Changing a minibinder against a ThiS family protein

The target is a ThiS family protein from Moorella.

Target sequence: MKVHVNFYGFLQAAAGTMKVILDLEAPANLVALWQQLAVRYPQLDGKDPAAILAVSLNGRRLGPEQWDDIYLRDGDQVDIFSIMSGG

Starting minibinder: SLAARLEALEEKKFRILQFYHKSLDAARLSPTPEEAIRRMRELARGDPVLQEVLRKIIERARETGDLEGAIKEVGGRALREARAEVARAQ

The two are predicted to dock like this:
């Protein structure tokens, strides 16, 4: 399945891009998505996503408690924001 | 209820965070400050909290001539205040 990921803030620099389309094998949740991103973008590896990220799926906020339980679908839009903004 | 209030504050904090980041992108990617403000106004449509933050950003940008700086200063303050609200409700 293809998932569209948009990066904001520090994550744009860490990934070297504002967006990416990932091919994920179903079933995949937000945790699986992050693991793929950490493999593809080494500057993201080793970071605790719950501590540094805010996430929306198709425009709706997903709290860290939902990331393991909500499964992605083909064509989903995931926005990933740095919590450490504004500072 | 306490849980409902906390959820509402978390949602407000998240809307301000989204607005902050998308506004910075608009300021950096738009060919003019006027187009950036138009995009930011669309982001704030239907949201009185975000509309007030935008009004303050525009005012500060006019004072300084620096839209991106105004977003960081004013938007950053709004986000810090929203975080403090969530912290007090916990």
């Amino acid at each position: 399945m293809k998932v569209h990921v948009n990066f904001y803030g520090f994550l744009q620099a860490a990934a070297g891009t504002m967006k990416v389309i990932l091919d994920l094998e179903a079933p995949a949740n937000l945790v699986a998505l992050w693991q793929q991103l950490a493999v593809r973008y080494p500057q993201l590896d080793g970071k605790d996503p719950a501590a540094i990220l805010a996430v929306s799926l198709n425009g709706r906020r997903l709290g860290p408690e939902q990331w393991d339980d909500i499964y992605l679908r083909d064509g989903d839009q995931v926005d990933i924001f740095s919590i450490m903004s504004g500072g | 209820s306490l849980a409902a209030r906390l959820e509402a504050l978390e949602e407000k904090k998240f809307r301000i965070l989204q607005f902050y980041h998308k506004s910075l992108d608009a300021a950096r990617l738009s060919p003019t400050p006027e187009e950036a403000i138009r995009r930011m106004r669309e982001l704030a449509r239907g949201d009185p909290v975000l509309q007030e933050v935008l009004r303050k950003i525009i005012e500060r940008a006019r004072e300084t001539g620096d839209l991106e700086g105004a977003i960081k200063e004013v938007g950053g303050r709004a986000l810090r205040e929203a975080r403090a609200e969530v912290a007090r409700a916990q």

Every structure here, and every gain, loss or tie, is a computed estimate rather than a measurement.

What does R39->K do in the binder's second helix? Predicted binding stays about the same. Neither arginine nor lysine keeps steady contact with the target, so the starting sequence remains the working design.

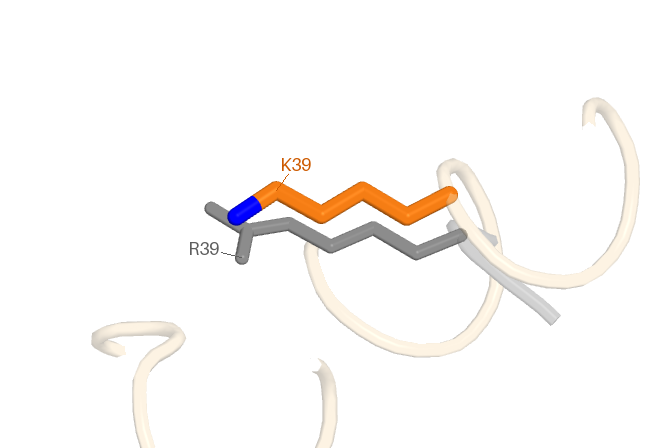
R39->K, with no target residue close enough to draw; close-ups show the old side chain in gray, the new in orange and target residues in blue. Throughout, dashed lines are the polar contacts of just the one model drawn; only those that persist from model to model count as bonds in the text.

How does Q18->L fare in the first helix? The calculation strongly disfavors it. The binder's Q18 rests against the target's F81, but with leucine the complex cannot be placed reliably. The glutamine's polar tip may matter even beside an aromatic ring. Q18 stays.

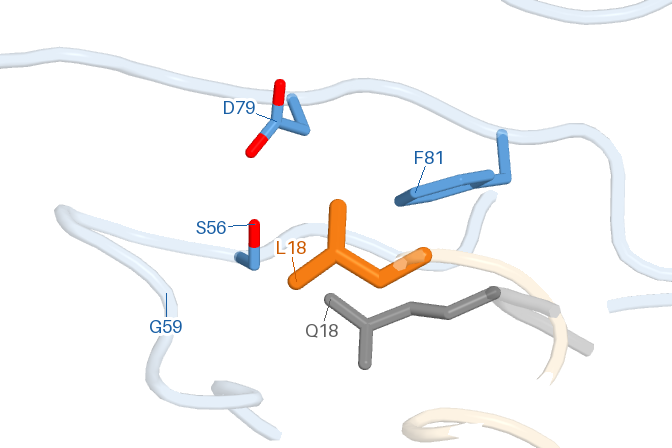
Q18->L with target residues S56, G59, D79 and F81.

What about H21->M, one turn along? It comes out far behind in the prediction and is dropped. The binder's H21 packs against the target's Y8 and F81 and hydrogen-bonds to S85 and the backbone of S82. Methionine has neither the ring nor its polar nitrogens, which may explain why the modelled arrangement becomes uncertain.

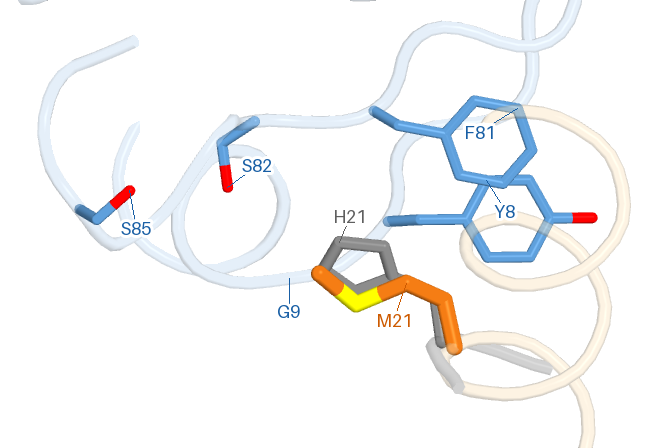
H21->M with target residues Y8, G9, F81, S82 and S85.

What happens with E11->Q, also in the first helix? Computed binding goes down sharply. The binder's E11 lies against the target's R61 and forms a salt bridge with it. Glutamine is similar in size but neutral, and it yields no dependable model of the complex, so the negative charge seems important. E11 is retained.

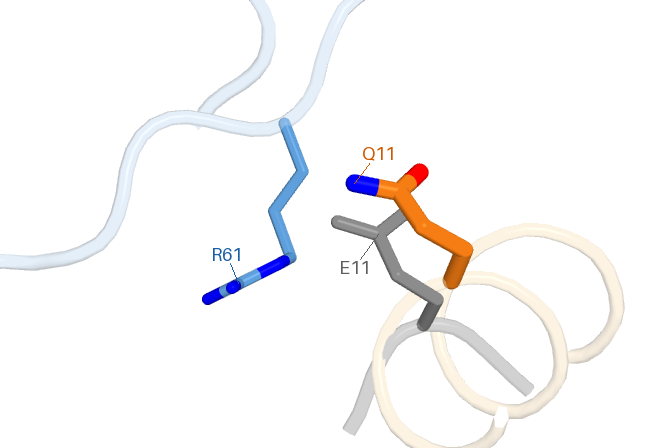
E11->Q with target residue R61.

And E11->W? This is a large predicted loss and is discarded. Tryptophan can stack on arginine, but it cannot replace the salt bridge to the target's R61, and the binder's placement is again uncertain.

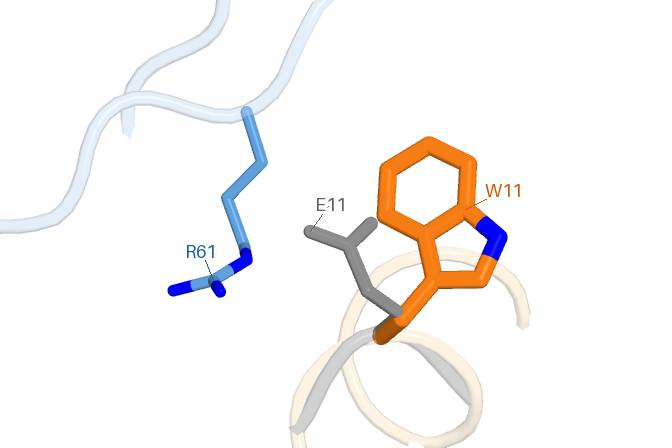
E11->W, laid onto the earlier design's pose, with target residue R61.

What is the effect of L17->A in the same helix? The variant is predicted to bind worse. The binder's L17 packs against the target's F81, and the much shorter alanine probably leaves that ring less covered. No reliable arrangement emerges, and leucine stays.

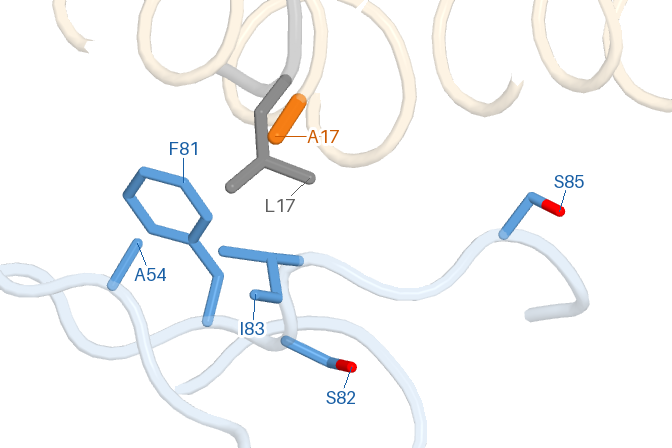
L17->A with target residues A54, F81, S82, I83 and S85.

How does R39->A compare in the second helix? The prediction is essentially level, and the working design stands. Alanine has no lasting target contact either, so this position appears to need neither length nor charge.

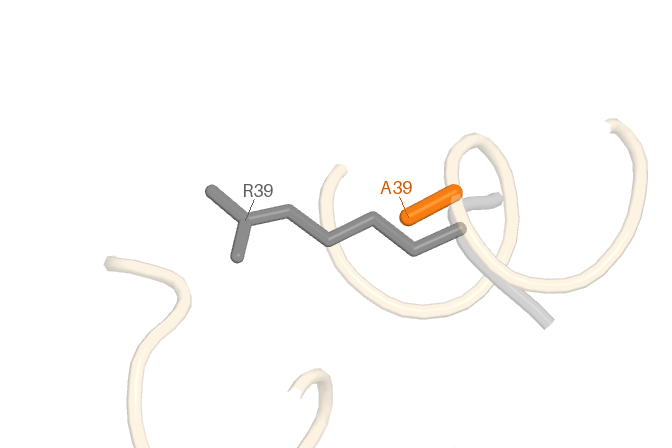
R39->A, with no target residue close enough to draw.

What does R83->Q do in the fourth helix? The calculation favors it. The binder's R83 hydrogen-bonds to the backbone of the target's I83 and S85, whereas glutamine bonds to the backbone of M84. The binder's Y20 also loses contact with the target's G86. A shorter, neutral side chain may suit this loop, though the contacts do not clearly explain the gain. Q83 enters the working design.

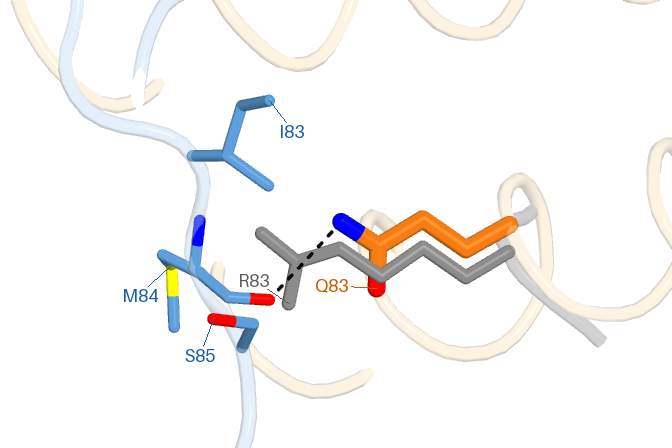
R83->Q with target residues I83, M84 and S85.

What happens when E10->L and E11->R come together in the first helix? The pair is predicted to bind far worse and is set aside. The binder's E10 only grazes the target's R61, while E11 forms a salt bridge with it. The new model is unreliable. Repulsion between arginines would fit the earlier losses at position 11, but this round cannot separate the two changes.

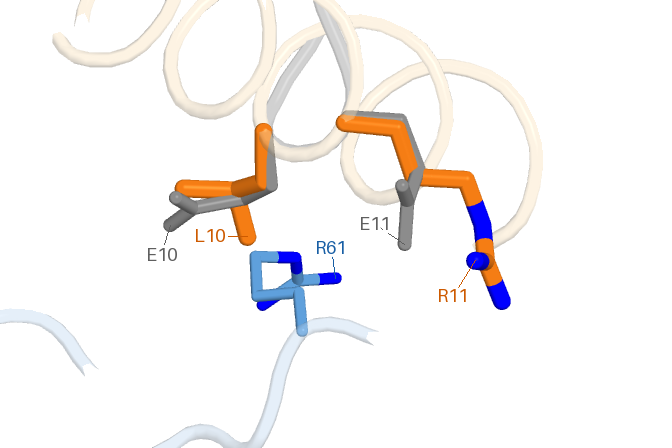
E10->L and E11->R, laid onto the earlier design's pose, with target residue R61.

How does F14->E fare, midway along that helix? Computed binding falls steeply. The binder's F14 lies across the target's strand residues A54, V55, S56 and F81, as well as R61. Glutamate would put a charge on this largely nonpolar patch and cover less of it, and the complex no longer takes a trustworthy form. F14 stays.

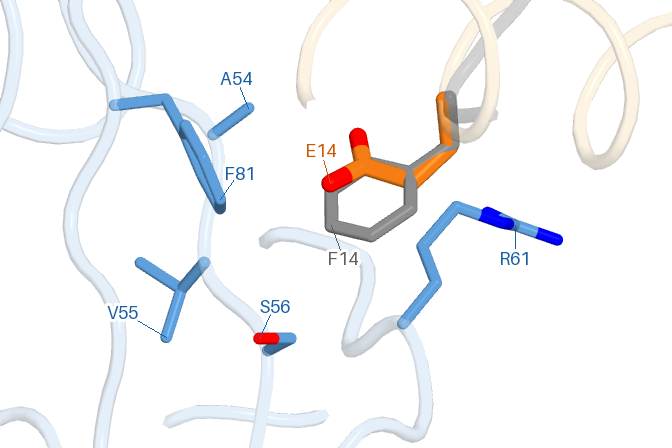
F14->E, laid onto the earlier design's pose, with target residues A54, V55, S56, R61 and F81.

What about shortening an acid with E10->D? It comes out behind in the prediction, so E10 stays. The binder's glutamate hardly reaches the target's R61, while aspartate forms a salt bridge with it. The contacts therefore do not explain the loss. Aspartate's weaker tendency to form helices is one possibility.

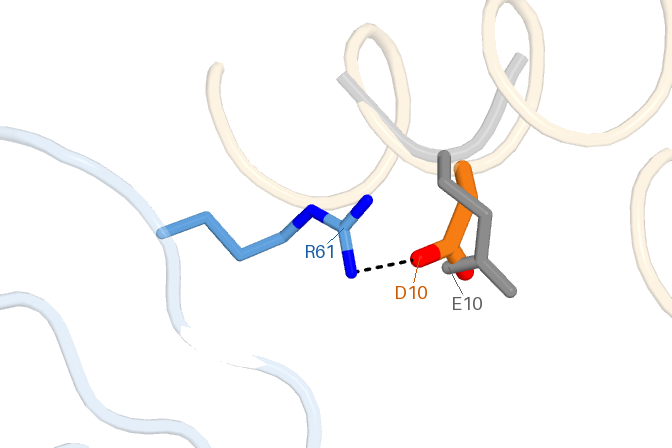
E10->D with target residue R61.

What does Q18->I do? It brings a large predicted loss and is not adopted. Isoleucine still lies against the target's F81, as glutamine does, but the binder's F14 loses contact with that ring. Since leucine also fares poorly, position 18 seems ill suited to branched, nonpolar side chains.

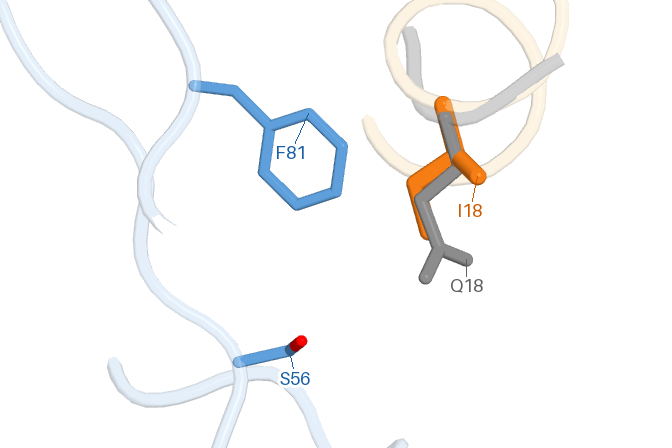
Q18->I with target residues S56 and F81.

How do E7->Q and D25->V fare together, far apart on the first helix? The calculation disfavors them. The binder's E7, initially salt-bridged to the target's R61, only brushes it in the working design, and glutamine has no steady contact. Valine keeps D25's packing against the target's Y8 and M18 but loses the hydrogen bond to Q12. Either change could be responsible, and neither is kept.

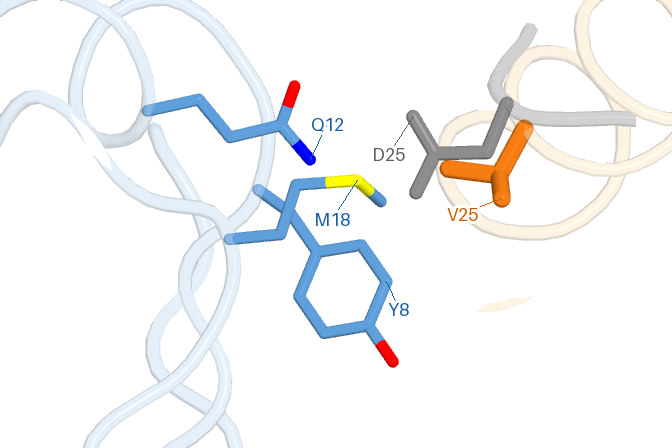
D25->V with target residues Y8, Q12 and M18.

And E7->I with D25->F? Computed binding drops a long way, and the binder's position becomes uncertain. Isoleucine removes a charge near the target's R61. Phenylalanine cannot make aspartate's hydrogen bond to the target's Q12 and may crowd Y8 and M18. Their separate effects are unknown, and both are dropped.

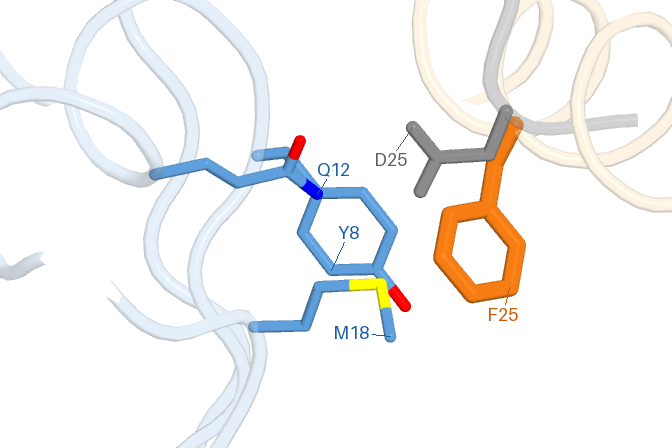
D25->F with target residues Y8, Q12 and M18.

What comes of E7->Y with E11->G? The pair finishes far behind in the prediction and is left out. Neither new residue holds a contact with the target, so both E7's light touch and E11's salt bridge to the target's R61 disappear. Glycine may also loosen the helix. The result fits the other losses at position 11 without isolating it.

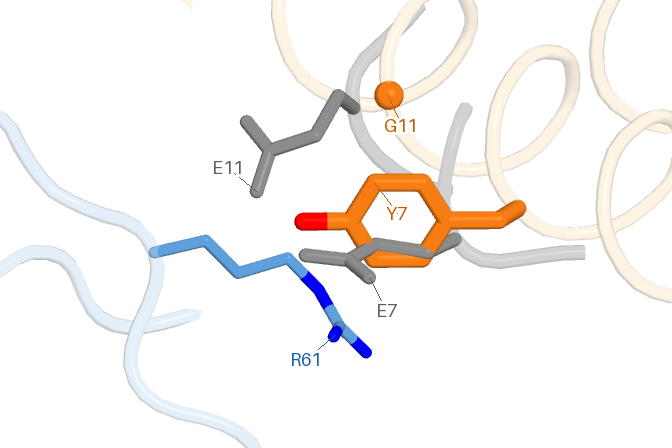
E11->G and E7->Y with target residue R61.

What about F14->W in the first helix with R80->L in the fourth? This variant is predicted to bind much worse. Tryptophan touches the same target residues as phenylalanine. The binder's R80, initially bonded to the backbone of the target's G86, has no steady contact in the working design, and leucine just skims S85. These contacts do not account for the loss, and neither change is carried forward.

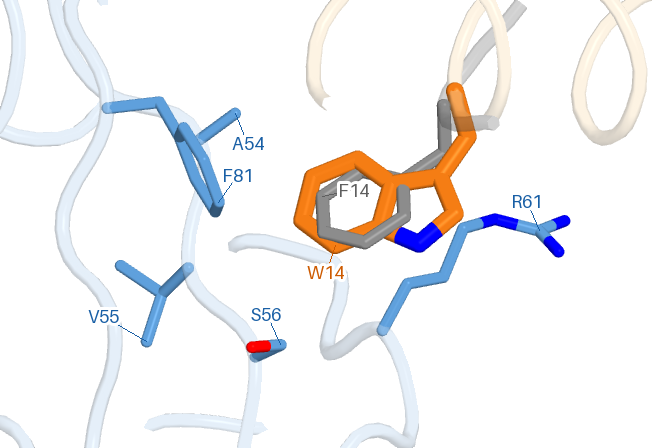
F14->W with target residues A54, V55, S56, R61 and F81.

How do E10->K and Q18->E fare in the first helix? Together they give a large predicted gain and join the working design. Lysine, like the glutamate before it, only grazes the target's R61. E18 keeps glutamine's packing against the target's F81, despite lying near the like charge of D79. The binder's R15 also gains a hydrogen bond to the backbone of the target's G59. The new charges may steady the helix or help position R15, but neither change can be credited alone.

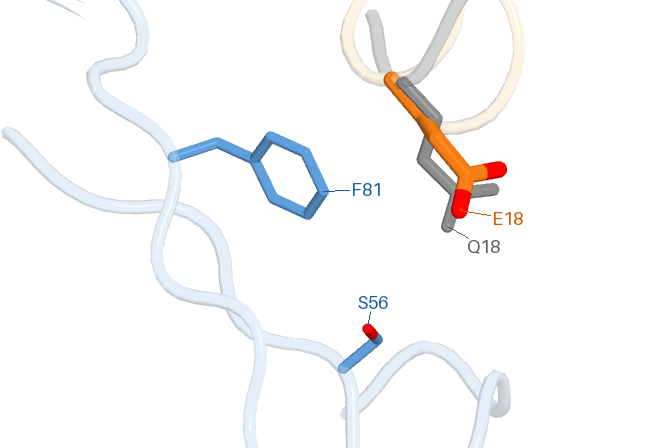
Q18->E with target residues S56 and F81.

What does K10->D then do? Computed binding goes down, so K10 stays. Both side chains make only glancing contact with the target's R61, but the bond from the binder's R15 to the target's G59 disappears. Aspartate now trails both glutamate and lysine here, consistent with a preference for longer, helix-friendly residues. This does not establish that lysine beats glutamate.

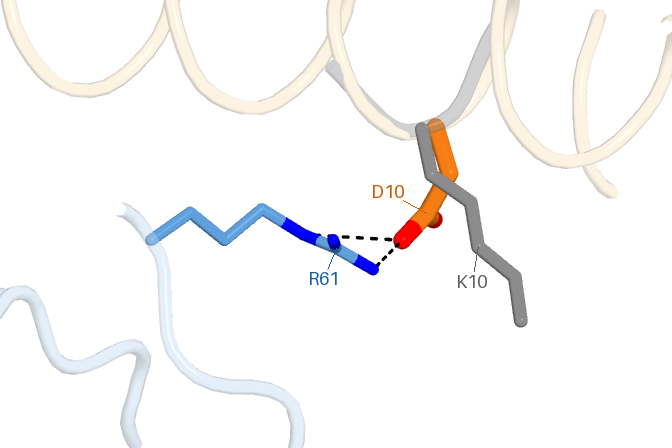
K10->D with target residue R61.

What is the effect of K13->E in the same helix? It comes out ahead in the prediction and is kept. Neither residue has steady contact with the target, so contacts do not explain the gain. Glutamate might stabilize the helix by pairing with the binder's K10, one turn away.

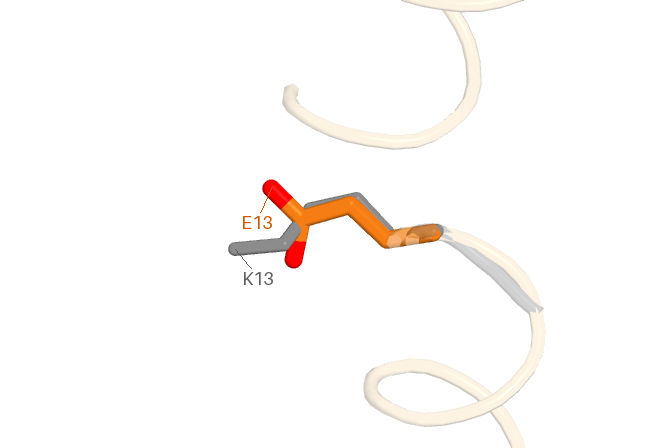
K13->E, with no target residue close enough to draw.

The best design overall carries E10->K, K13->E, Q18->E and R83->Q. It is predicted to bind far better than the starting design, and its interface is modelled with confidence.

Final minibinder: SLAARLEALKEKEFRILEFYHKSLDAARLSPTPEEAIRRMRELARGDPVLQEVLRKIIERARETGDLEGAIKEVGGRALREAQAEVARAQ

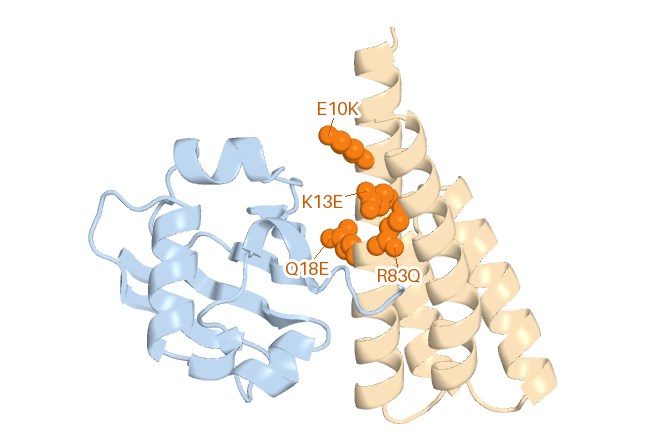
The whole final complex, with the target in pale blue, the binder in pale orange and side chains that differ from the start as orange spheres.

For this target, the predictions favor a helix laid across the strands around F81. At its center, the binder does best in the calculation with phenylalanine at 14 covering the target's A54, V55, S56, R61 and F81, leucine at 17 against F81 and I83, and histidine at 21 against Y8 and F81, bonding to the backbone of S82. Position 18 appears to suit a long polar side chain, glutamine or glutamate.

Around that center, the predictions favor glutamate at binder position 11 facing the target's R61. In the final model the binder's E7 also forms a salt bridge with R61, and D25 bonds to the target's Q12, though both are changed only in pairs. The binder's R15, Y20, K22 and L29 meet the target's G59, S85, D79 and M18 respectively, but their alternatives are untested. Glutamine is favored over arginine at binder position 83, where it finally bonds to the backbone of the target's I83. So is glutamate over lysine at 13, while 39 tolerates both substitutions tried.

The calculations argue against removing the binder's charge at 11, placing an acid at 14, trimming 17 to alanine, replacing H21 with methionine, and putting leucine or isoleucine at 18 or aspartate at 10. They also show that an added salt bridge need not bring a predicted gain, and that a residue with no steady target contact can still matter.